Scientist: The target is a thioredoxin domain-containing protein from Archangiaceae, with this sequence: MSSKSSLDVSLTVLDPPGGWINAPVHVHDLHGRPVLLYFWTERFASSQSQFPRLQSLVREFIPRGLQVIGVHVPMKGQAPDQAMDTNDIEATVKRLGFHHPVAVDDCSIAQAYGVRGTPAYLVFDESLKLRLRVMGDESLEEVLRPLLERLTSAESTAGASAP

The starting design is a 93-residue minibinder: GPEYYSLNFTIEFPEDYVKSASSSERKRILNVRKAYKEFNKIADKDNLVPRKDALKVLKKYFGISAKEVDELSKKPGMNSILSFFNYYVYEKP

Modelled complex:
Amino acid sequence: MSSKSSLDVSLTVLDPPGGWINAPVHVHDLHGRPVLLYFWTERFASSQSQFPRLQSLVREFIPRGLQVIGVHVPMKGQAPDQAMDTNDIEATVKRLGFHHPVAVDDCSIAQAYGVRGTPAYLVFDESLKLRLRVMGDESLEEVLRPLLERLTSAESTAGASAP
Amino acid sequence: GPEYYSLNFTIEFPEDYVKSASSSERKRILNVRKAYKEFNKIADKDNLVPRKDALKVLKKYFGISAKEVDELSKKPGMNSILSFFNYYVYEKP
Repeated sequence: MSSKSSLDVSLTVLDPPGGWINAPVHVHDLHGRPVLLYFWTERFASSQSQFPRLQSLVREFIPRGLQVIGVHVPMKGQAPDQAMDTNDIEATVKRLGFHHPVAVDDCSIAQAYGVRGTPAYLVFDESLKLRLRVMGDESLEEVLRPLLERLTSAESTAGASAP
Repeated sequence: GPEYYSLNFTIEFPEDYVKSASSSERKRILNVRKAYKEFNKIADKDNLVPRKDALKVLKKYFGISAKEVDELSKKPGMNSILSFFNYYVYEKP
């Protein structure tokens, strides 16, 4: 049985059980432009310098057509009294200055995208096919930038009226 | 340069993308997969690879010399095995 190994990752499975922070995403509206889907926990965000770099990357590429979606993933095995609720997650998103949509997951979205740890970064092309999945990288800019440049370049939008 | 490089990451290029990529890009991705497999064989129990061994793998699969690694490492964030993988696939002439 090899059907799973032949399937593309589908963005149609993006229905966060904990809802959306900032703005909801309608997956059918994502087609036609590249997507960065990244998975995080509040513990990683509070101790990691990656988010300022991510914010900088997002600020640069959203105007160029990149769609960015964060997914907060609860930590596996966490005791119920230690788990952050949606209000805690929202406060963290606001404190970190995240303005893009953030899905509040119960691990079902992470499982659907093969994410076993955070941080994880998934880049989809304009046809919503997965181009790259990376977990555990501290060098966000040099890992993601070359692919993001290619997916948002004037050449990949060839045929536009621009010279 | 550093005494060790970290292999504390995973990277995946999906098979459907690899099949649809250009011939040249597909060849580079396949070489990254080979290099990644070899890195995983030589990494120690802490997922660290000595610089000397990393340079051998980079030369073998990417044709990147130690001098070239040093030049790349002068750029911000271009001092990791993962950064060399993405440089090879997307930027190297």

Where do they meet?

Colleague: All structures and binding changes here are predictions, not measurements. The site centres on a target strand, Arg131 to Gly136, and a helix bearing Val143, Pro146, Leu147 and Arg150.

The binder's second strand pairs with the target strand through backbone hydrogen bonds, from Thr10 to target Met135 and from Glu12 to target Arg133. Binder Ile11, Phe13, Pro14 and Tyr17 add side-chain contacts along this edge, while the binder's fifth helix lays Leu82, Asn86, Tyr90 and Glu91 against the target helix.

Scientist: Call the best design so far the template. What does the first trial, p.Ser83Asp in the binder's fifth helix, do to it?

Colleague: The variant is expected to be a much weaker binder. Ser83 has no consistent contact with the target, and with aspartate the binder cannot be placed reliably. A negative charge near target Glu142 may be unfavorable. The starting design stays the template.

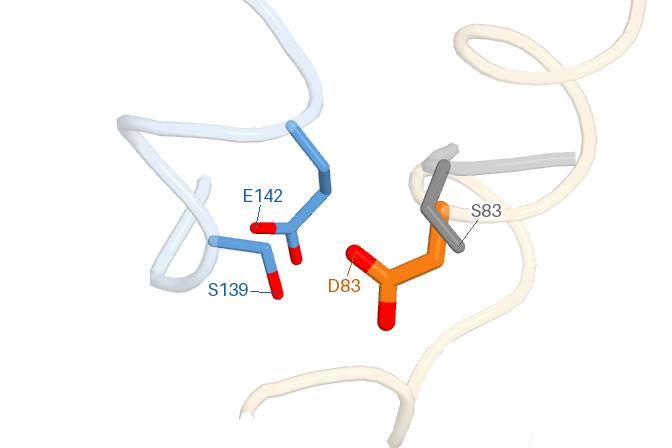
Binder p.Ser83Asp laid onto the template's pose near target Ser139 and Glu142, with the old side chain gray, the new one orange and target residues blue. Throughout, dashed lines are the polar contacts of just the one model drawn; the description keeps to bonds found in a majority of the models.

Scientist: What about p.Met78Tyr in a loop, together with p.Asn86Val and p.Tyr90Met in the fifth helix?

Colleague: That is expected to be a stronger binder, and all three substitutions enter the template. Val86 keeps asparagine's contact with target Val143 and adds Pro146. Met90 still rests against target Pro146 and Leu147 but loses a backbone hydrogen bond to Arg150. Position 78 merely shifts from grazing target Glu142 to grazing Pro146. Nonpolar valine plausibly suits this patch better than asparagine, but the trial cannot credit any single substitution.

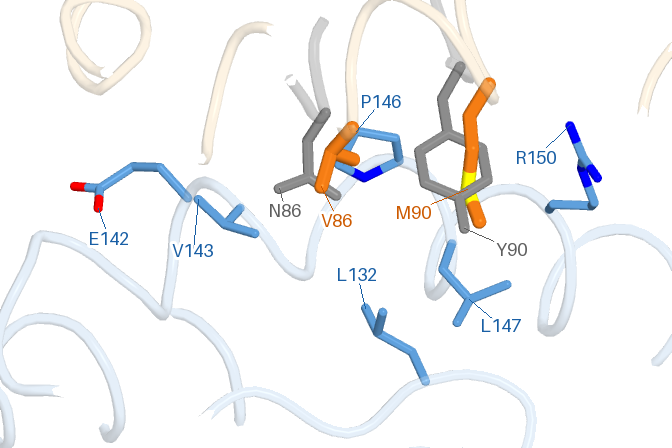
Binder p.Tyr90Met and p.Asn86Val, with target Val143, Pro146, Leu147 and Arg150.

Scientist: How does p.Ile11Phe fare, in the second strand?

Colleague: A far weaker binder is expected. Ile11 fits against target Leu132 and Val134, whereas phenylalanine only brushes Arg133 and Val134. Binder Glu12 also loses its packing against target Arg133, which suggests that the bulky ring disturbs the fit between the strands. Isoleucine stays.

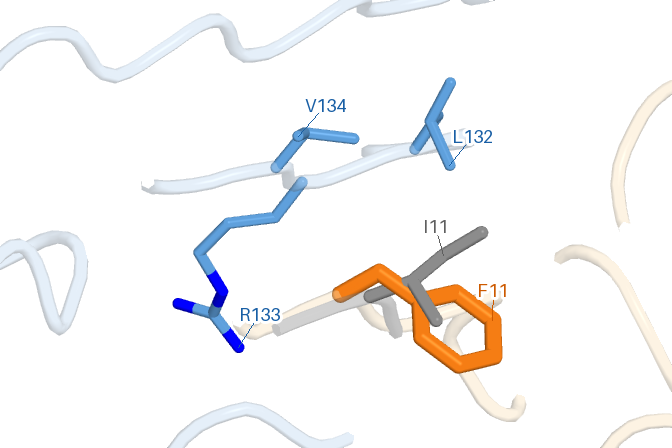
Binder p.Ile11Phe beside target Leu132, Arg133 and Val134.

Scientist: And p.Pro14Gln, in the loop after that strand?

Colleague: This too is expected to be a much weaker binder. Proline lies against target Leu130 and Arg131; glutamine keeps only Leu130, and binder Glu12 again loses its packing with target Arg133. Proline restricts the backbone, so it may hold the loop in a shape that supports the neighboring strand. The template keeps it.

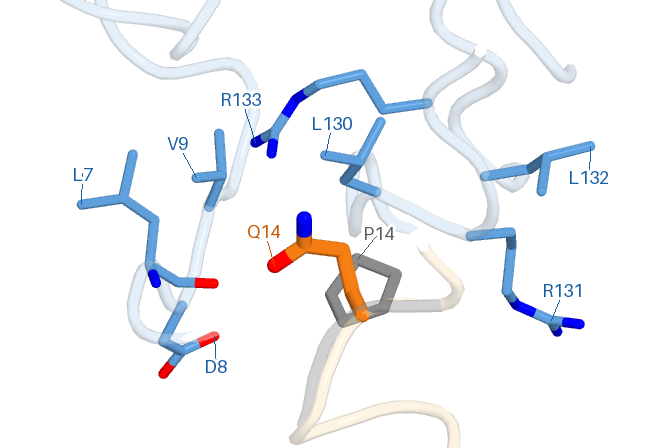
Binder p.Pro14Gln near target Leu130, Arg131 and Arg133.

Scientist: What happens with p.Tyr17Trp in the first helix?

Colleague: It is expected to be a weaker binder and is not adopted. Both rings lean on target Arg131, but only tyrosine hydrogen-bonds to it. Tryptophan has no hydroxyl, and losing that polar contact may explain the drop.

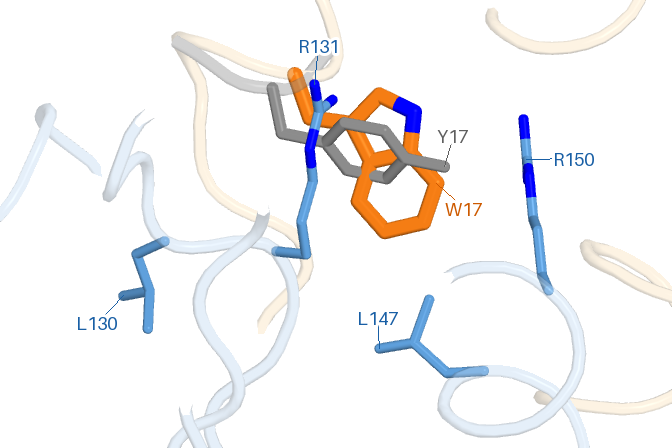
Binder p.Tyr17Trp with target Leu130, Arg131, Leu147 and Arg150.

Scientist: Suppose p.Ile11His comes with p.Asp16Glu in the first helix and p.Glu91Gln in the fifth.

Colleague: Then the design is expected to be a far weaker binder, and the template stands. There, Ile11 meets target Leu132 and Val134, and Glu91 meets target Pro146. Asp16 has a backbone hydrogen bond to target Asp8 despite their like charges. The variant has no dependable arrangement to compare. Polar histidine could suit its hydrophobic neighbors poorly, though the other substitutions may contribute.

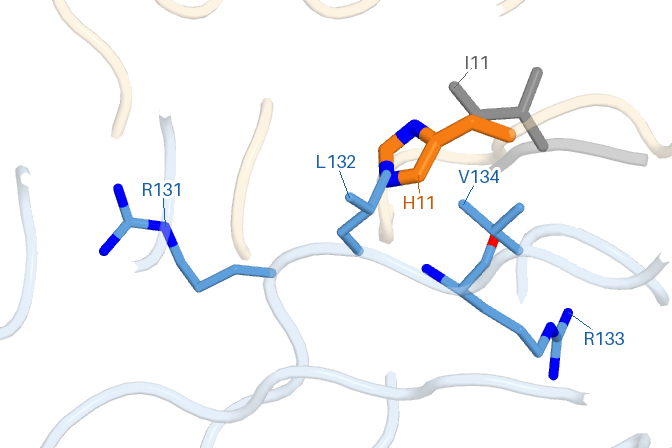
Binder p.Ile11His laid onto the template's pose beside target Leu132 and Val134.

Scientist: The next trial combines p.Phe13Trp in the loop with p.Leu82Tyr and p.Met90Val in the fifth helix. What follows?

Colleague: The expectation is a much weaker binder, so none is kept. In the template, Phe13 touches target Leu132, Leu82 touches target Val143, and Met90 covers target Pro146 and Leu147. With the first two enlarged and the third shortened, the binding mode becomes uncertain. A mismatch in shape is plausible, but the effects cannot be separated.

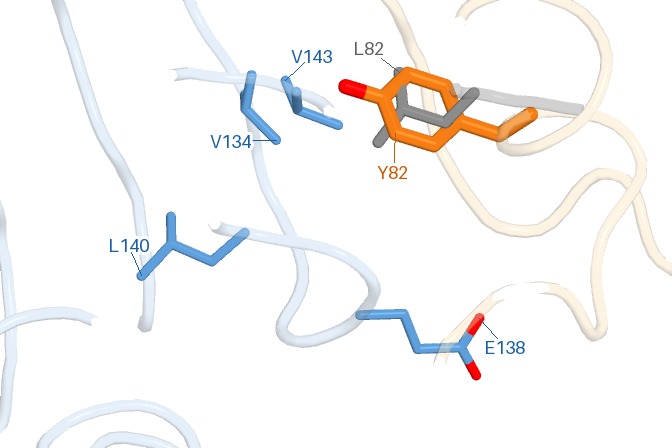
Binder p.Leu82Tyr among target Val134, Glu138, Leu140 and Val143.

Scientist: Back in the loop, what does p.Pro14Val give?

Colleague: It is expected to be a far weaker binder, and proline remains. Nothing reliable replaces the contacts with target Leu130 and Arg131. Valine is nonpolar and close to proline in size, so this and the glutamine result suggest that the ring's particular geometry matters.

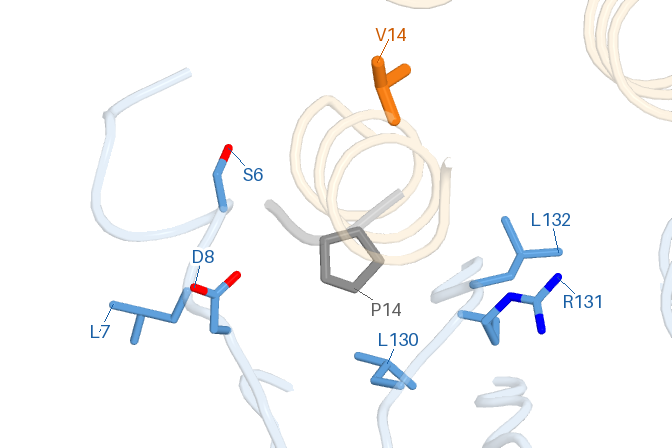
Binder p.Pro14Val laid onto the template's pose near target Leu130 and Arg131.

Scientist: How about p.Ile11Leu, p.Asp16Thr and p.Met90Lys together?

Colleague: That combination is expected to be a much weaker binder and is dropped. Its placement is too uncertain to assign contacts. Leucine changes the branching against target Leu132 and Val134, threonine removes the like charge beside target Asp8, and lysine brings a positive charge to nonpolar target Pro146 and Leu147, near Arg150. Any relief at position 16 is apparently outweighed, but the cause is not isolated.

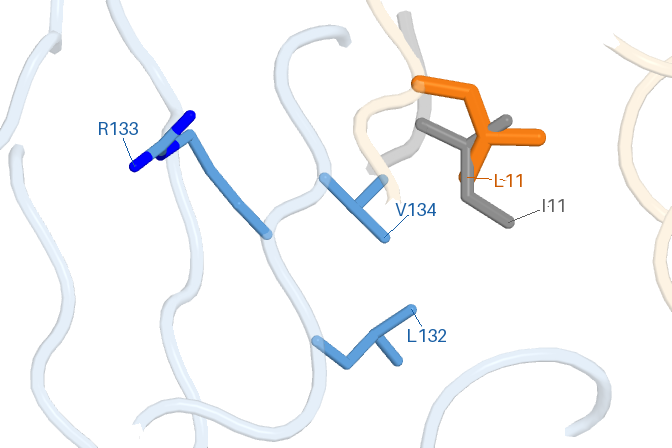
Binder p.Ile11Leu with target Leu132, Arg133 and Val134.

Scientist: What does p.Leu82Val do alone?

Colleague: A far weaker binder is expected, so leucine stays. Leu82 reaches target Val143, while the valine variant finds no well-defined position on the target. Valine is shorter and less favorable in a helix, and either could matter. Hydrophobic character alone seems insufficient here.

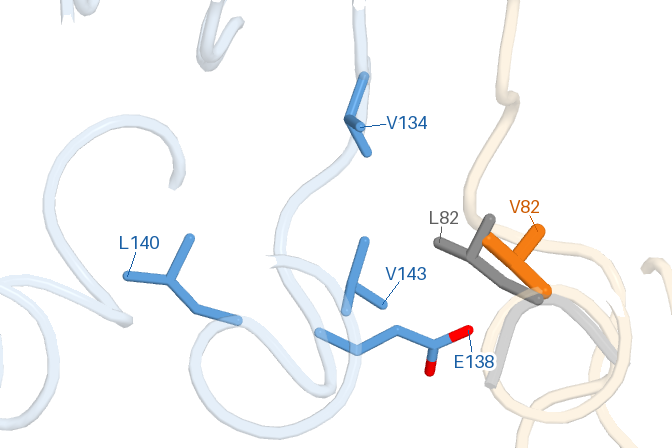
Binder p.Leu82Val near target Val134, Leu140 and Val143.

Scientist: And p.Ser6Leu, in the binder's first strand?

Colleague: It is expected to be a much weaker binder, leaving the template unchanged. Ser6 only skims target Glu138, yet with leucine the whole complex is uncertain. A greasy side chain may be unsuitable beside that acid, but so faint a contact does not explain so large a loss.

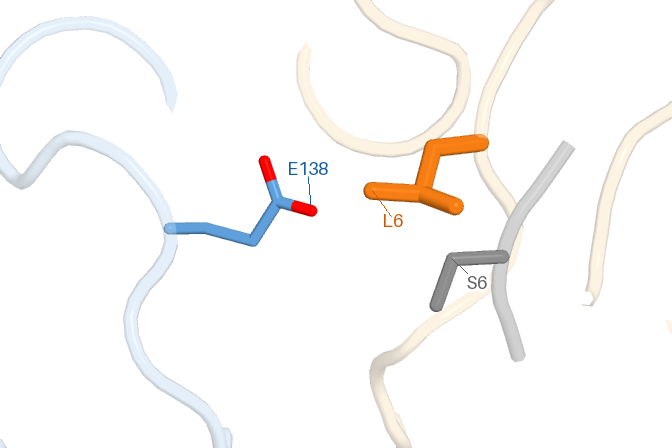
Binder p.Ser6Leu beside target Glu138.

Scientist: What about p.Met90Tyr, which restores the starting residue in the fifth helix?

Colleague: This is expected to be a stronger binder and becomes the template. Tyrosine keeps methionine's contacts with target Pro146 and Leu147, lies against Arg150 as well, and recovers the backbone hydrogen bond to it. Binder Thr10 also gains packing against target Met135. The broad ring probably covers this end of the target helix better. It follows that the earlier gain likely came from position 78, position 86 or both, in spite of the methionine.

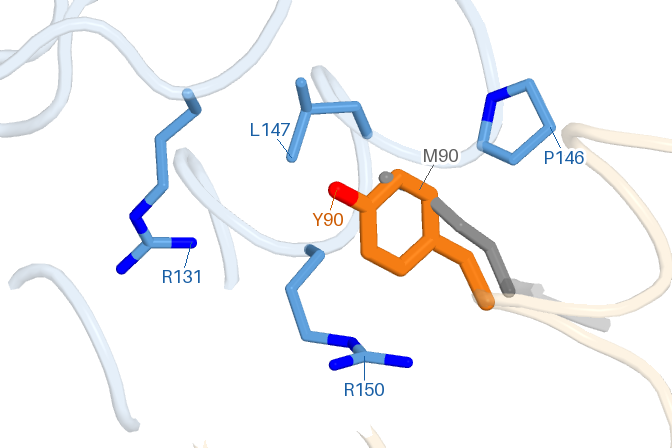
Binder p.Met90Tyr with target Pro146, Leu147 and Arg150.

Scientist: On that template, what is the effect of p.Ile11Asp?

Colleague: The variant is expected to be a far weaker binder and is set aside. Isoleucine's fit against target Leu132 and Val134 gives way to an unresolved interface. Burying a carboxylate there would mean stripping away its water with little compensation, which is a likely reason.

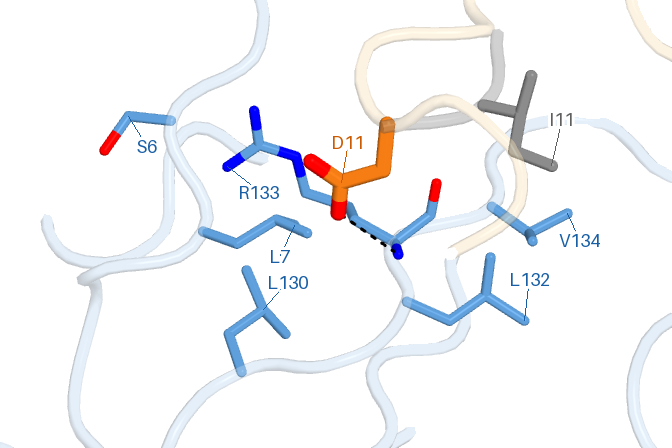
Binder p.Ile11Asp near target Leu130, Leu132 and Val134.

Scientist: And p.Val86Leu, in the fifth helix?

Colleague: A stronger binder is expected, and Leu86 joins the template. Valine touches target Val143 and Pro146; leucine keeps Val143, gives up Pro146 and reaches Leu132 and Leu144. Its extra length seems to fill the hydrophobic space between the target's strand and helix. Binder Ser83 now meets target Val143 too. The gain comes despite Thr10 losing its packing with target Met135 and Asp16 losing its backbone hydrogen bond to target Asp8.

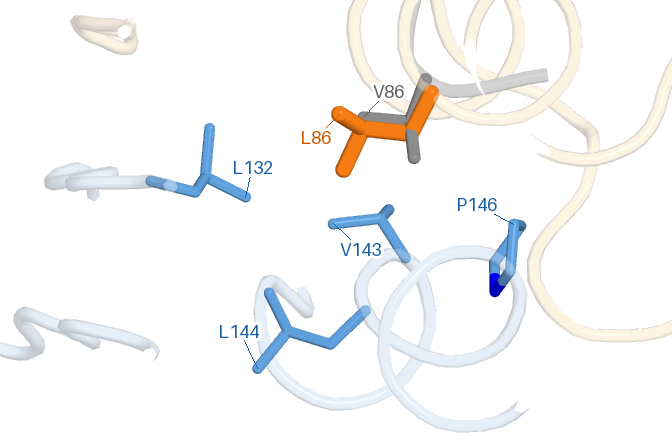
Binder p.Val86Leu among target Leu132, Val143, Leu144 and Pro146.

Scientist: One helical turn away, how does p.Leu82Arg fare?

Colleague: It is expected to be a much weaker binder, so Leu82 is retained. In this template, leucine contacts both Val134 and Val143 of the target. With arginine, no convincing complex emerges. A long, charged side chain is presumably hard to accommodate between those valines.

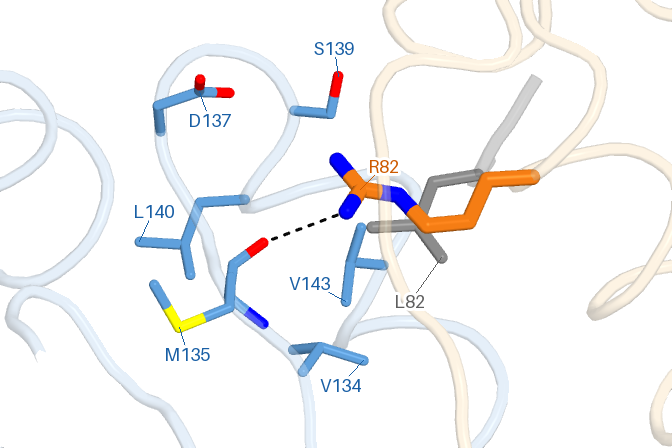
Binder p.Leu82Arg near target Val134, Leu140 and Val143.

Scientist: What does the neighboring substitution p.Ser83Ala do?

Colleague: Binding is expected to be about the same, and the template keeps serine. Either residue touches target Val143, so the hydroxyl appears dispensable. Together with the aspartate trial on the starting design, this suggests a preference for something small and uncharged.

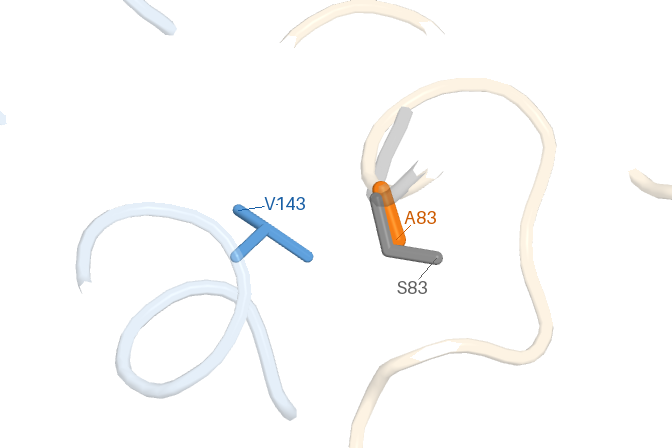
Binder p.Ser83Ala beside target Val143.

Scientist: And p.Leu86Trp?

Colleague: That is expected to be a far weaker binder, and leucine stays. Leu86 nestles among target Leu132, Val143 and Leu144, whereas the tryptophan variant cannot be positioned with any certainty. The space apparently has room for more than valine, but not for a rigid double ring.

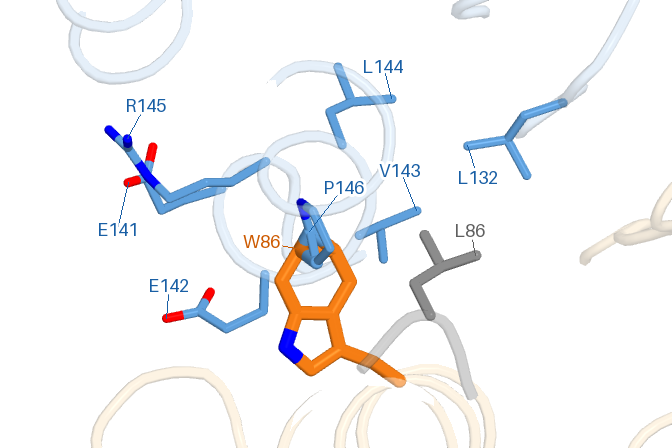
Binder p.Leu86Trp with target Leu132, Val143, Leu144 and Pro146.

Scientist: What about p.Thr10Lys, in the second strand?

Colleague: It is expected to be a comparable binder, so the template is unchanged. Both residues hydrogen-bond to target Met135 backbone to backbone, which probably explains why the side chain makes little difference.

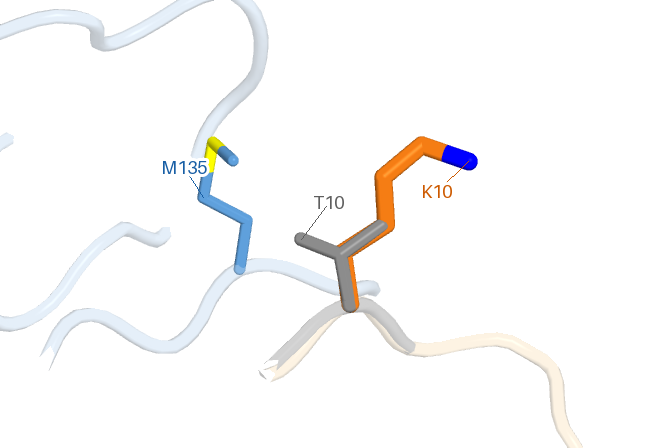
Binder p.Thr10Lys beside target Met135.

Scientist: Which design comes out best overall?

Colleague: The one carrying p.Met78Tyr and p.Asn86Leu relative to the start, with Tyr90 restored. It is expected to be a much stronger binder than the starting design, and its interface is predicted with confidence. Its sequence is: GPEYYSLNFTIEFPEDYVKSASSSERKRILNVRKAYKEFNKIADKDNLVPRKDALKVLKKYFGISAKEVDELSKKPGYNSILSFFLYYVYEKP

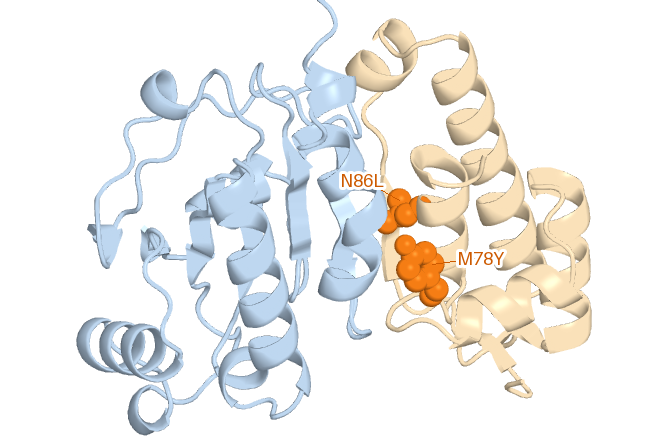
The whole final complex, with the target pale blue, the binder pale orange and the side chains that differ from the start as orange spheres.

Scientist: So what does this target want from a binder?

Colleague: The predictions favor a paired strand backed by closely fitted hydrophobic side chains. Along the target strand, that means backbone hydrogen bonds from binder positions 10 and 12, Ile11 against target Leu132 and Val134, and Pro14 in the following loop. Tyrosine is preferred to tryptophan at 17, although its hydrogen bond to target Arg131 is absent from the final model.

On the binder's fifth helix, they favor leucines at 82 and 86, spanning the target's strand and helix, and Tyr90 across target Pro146, Leu147 and Arg150. Position 83 accepts serine or alanine, and position 10 threonine or lysine. Salt bridges from Glu12 to target Arg133 and from Glu25 to target Arg150 persist, but their contributions, like those of binder Phe13 and Tyr78, are never isolated.

The predictions argue against charge or a large ring at binder position 11, charge or a shorter side chain at 82, tryptophan at 86, aspartate at 83, leucine at 6, and replacing Pro14. At the hydrophobic centre of this site, they favor matching size and shape over simply adding bulk.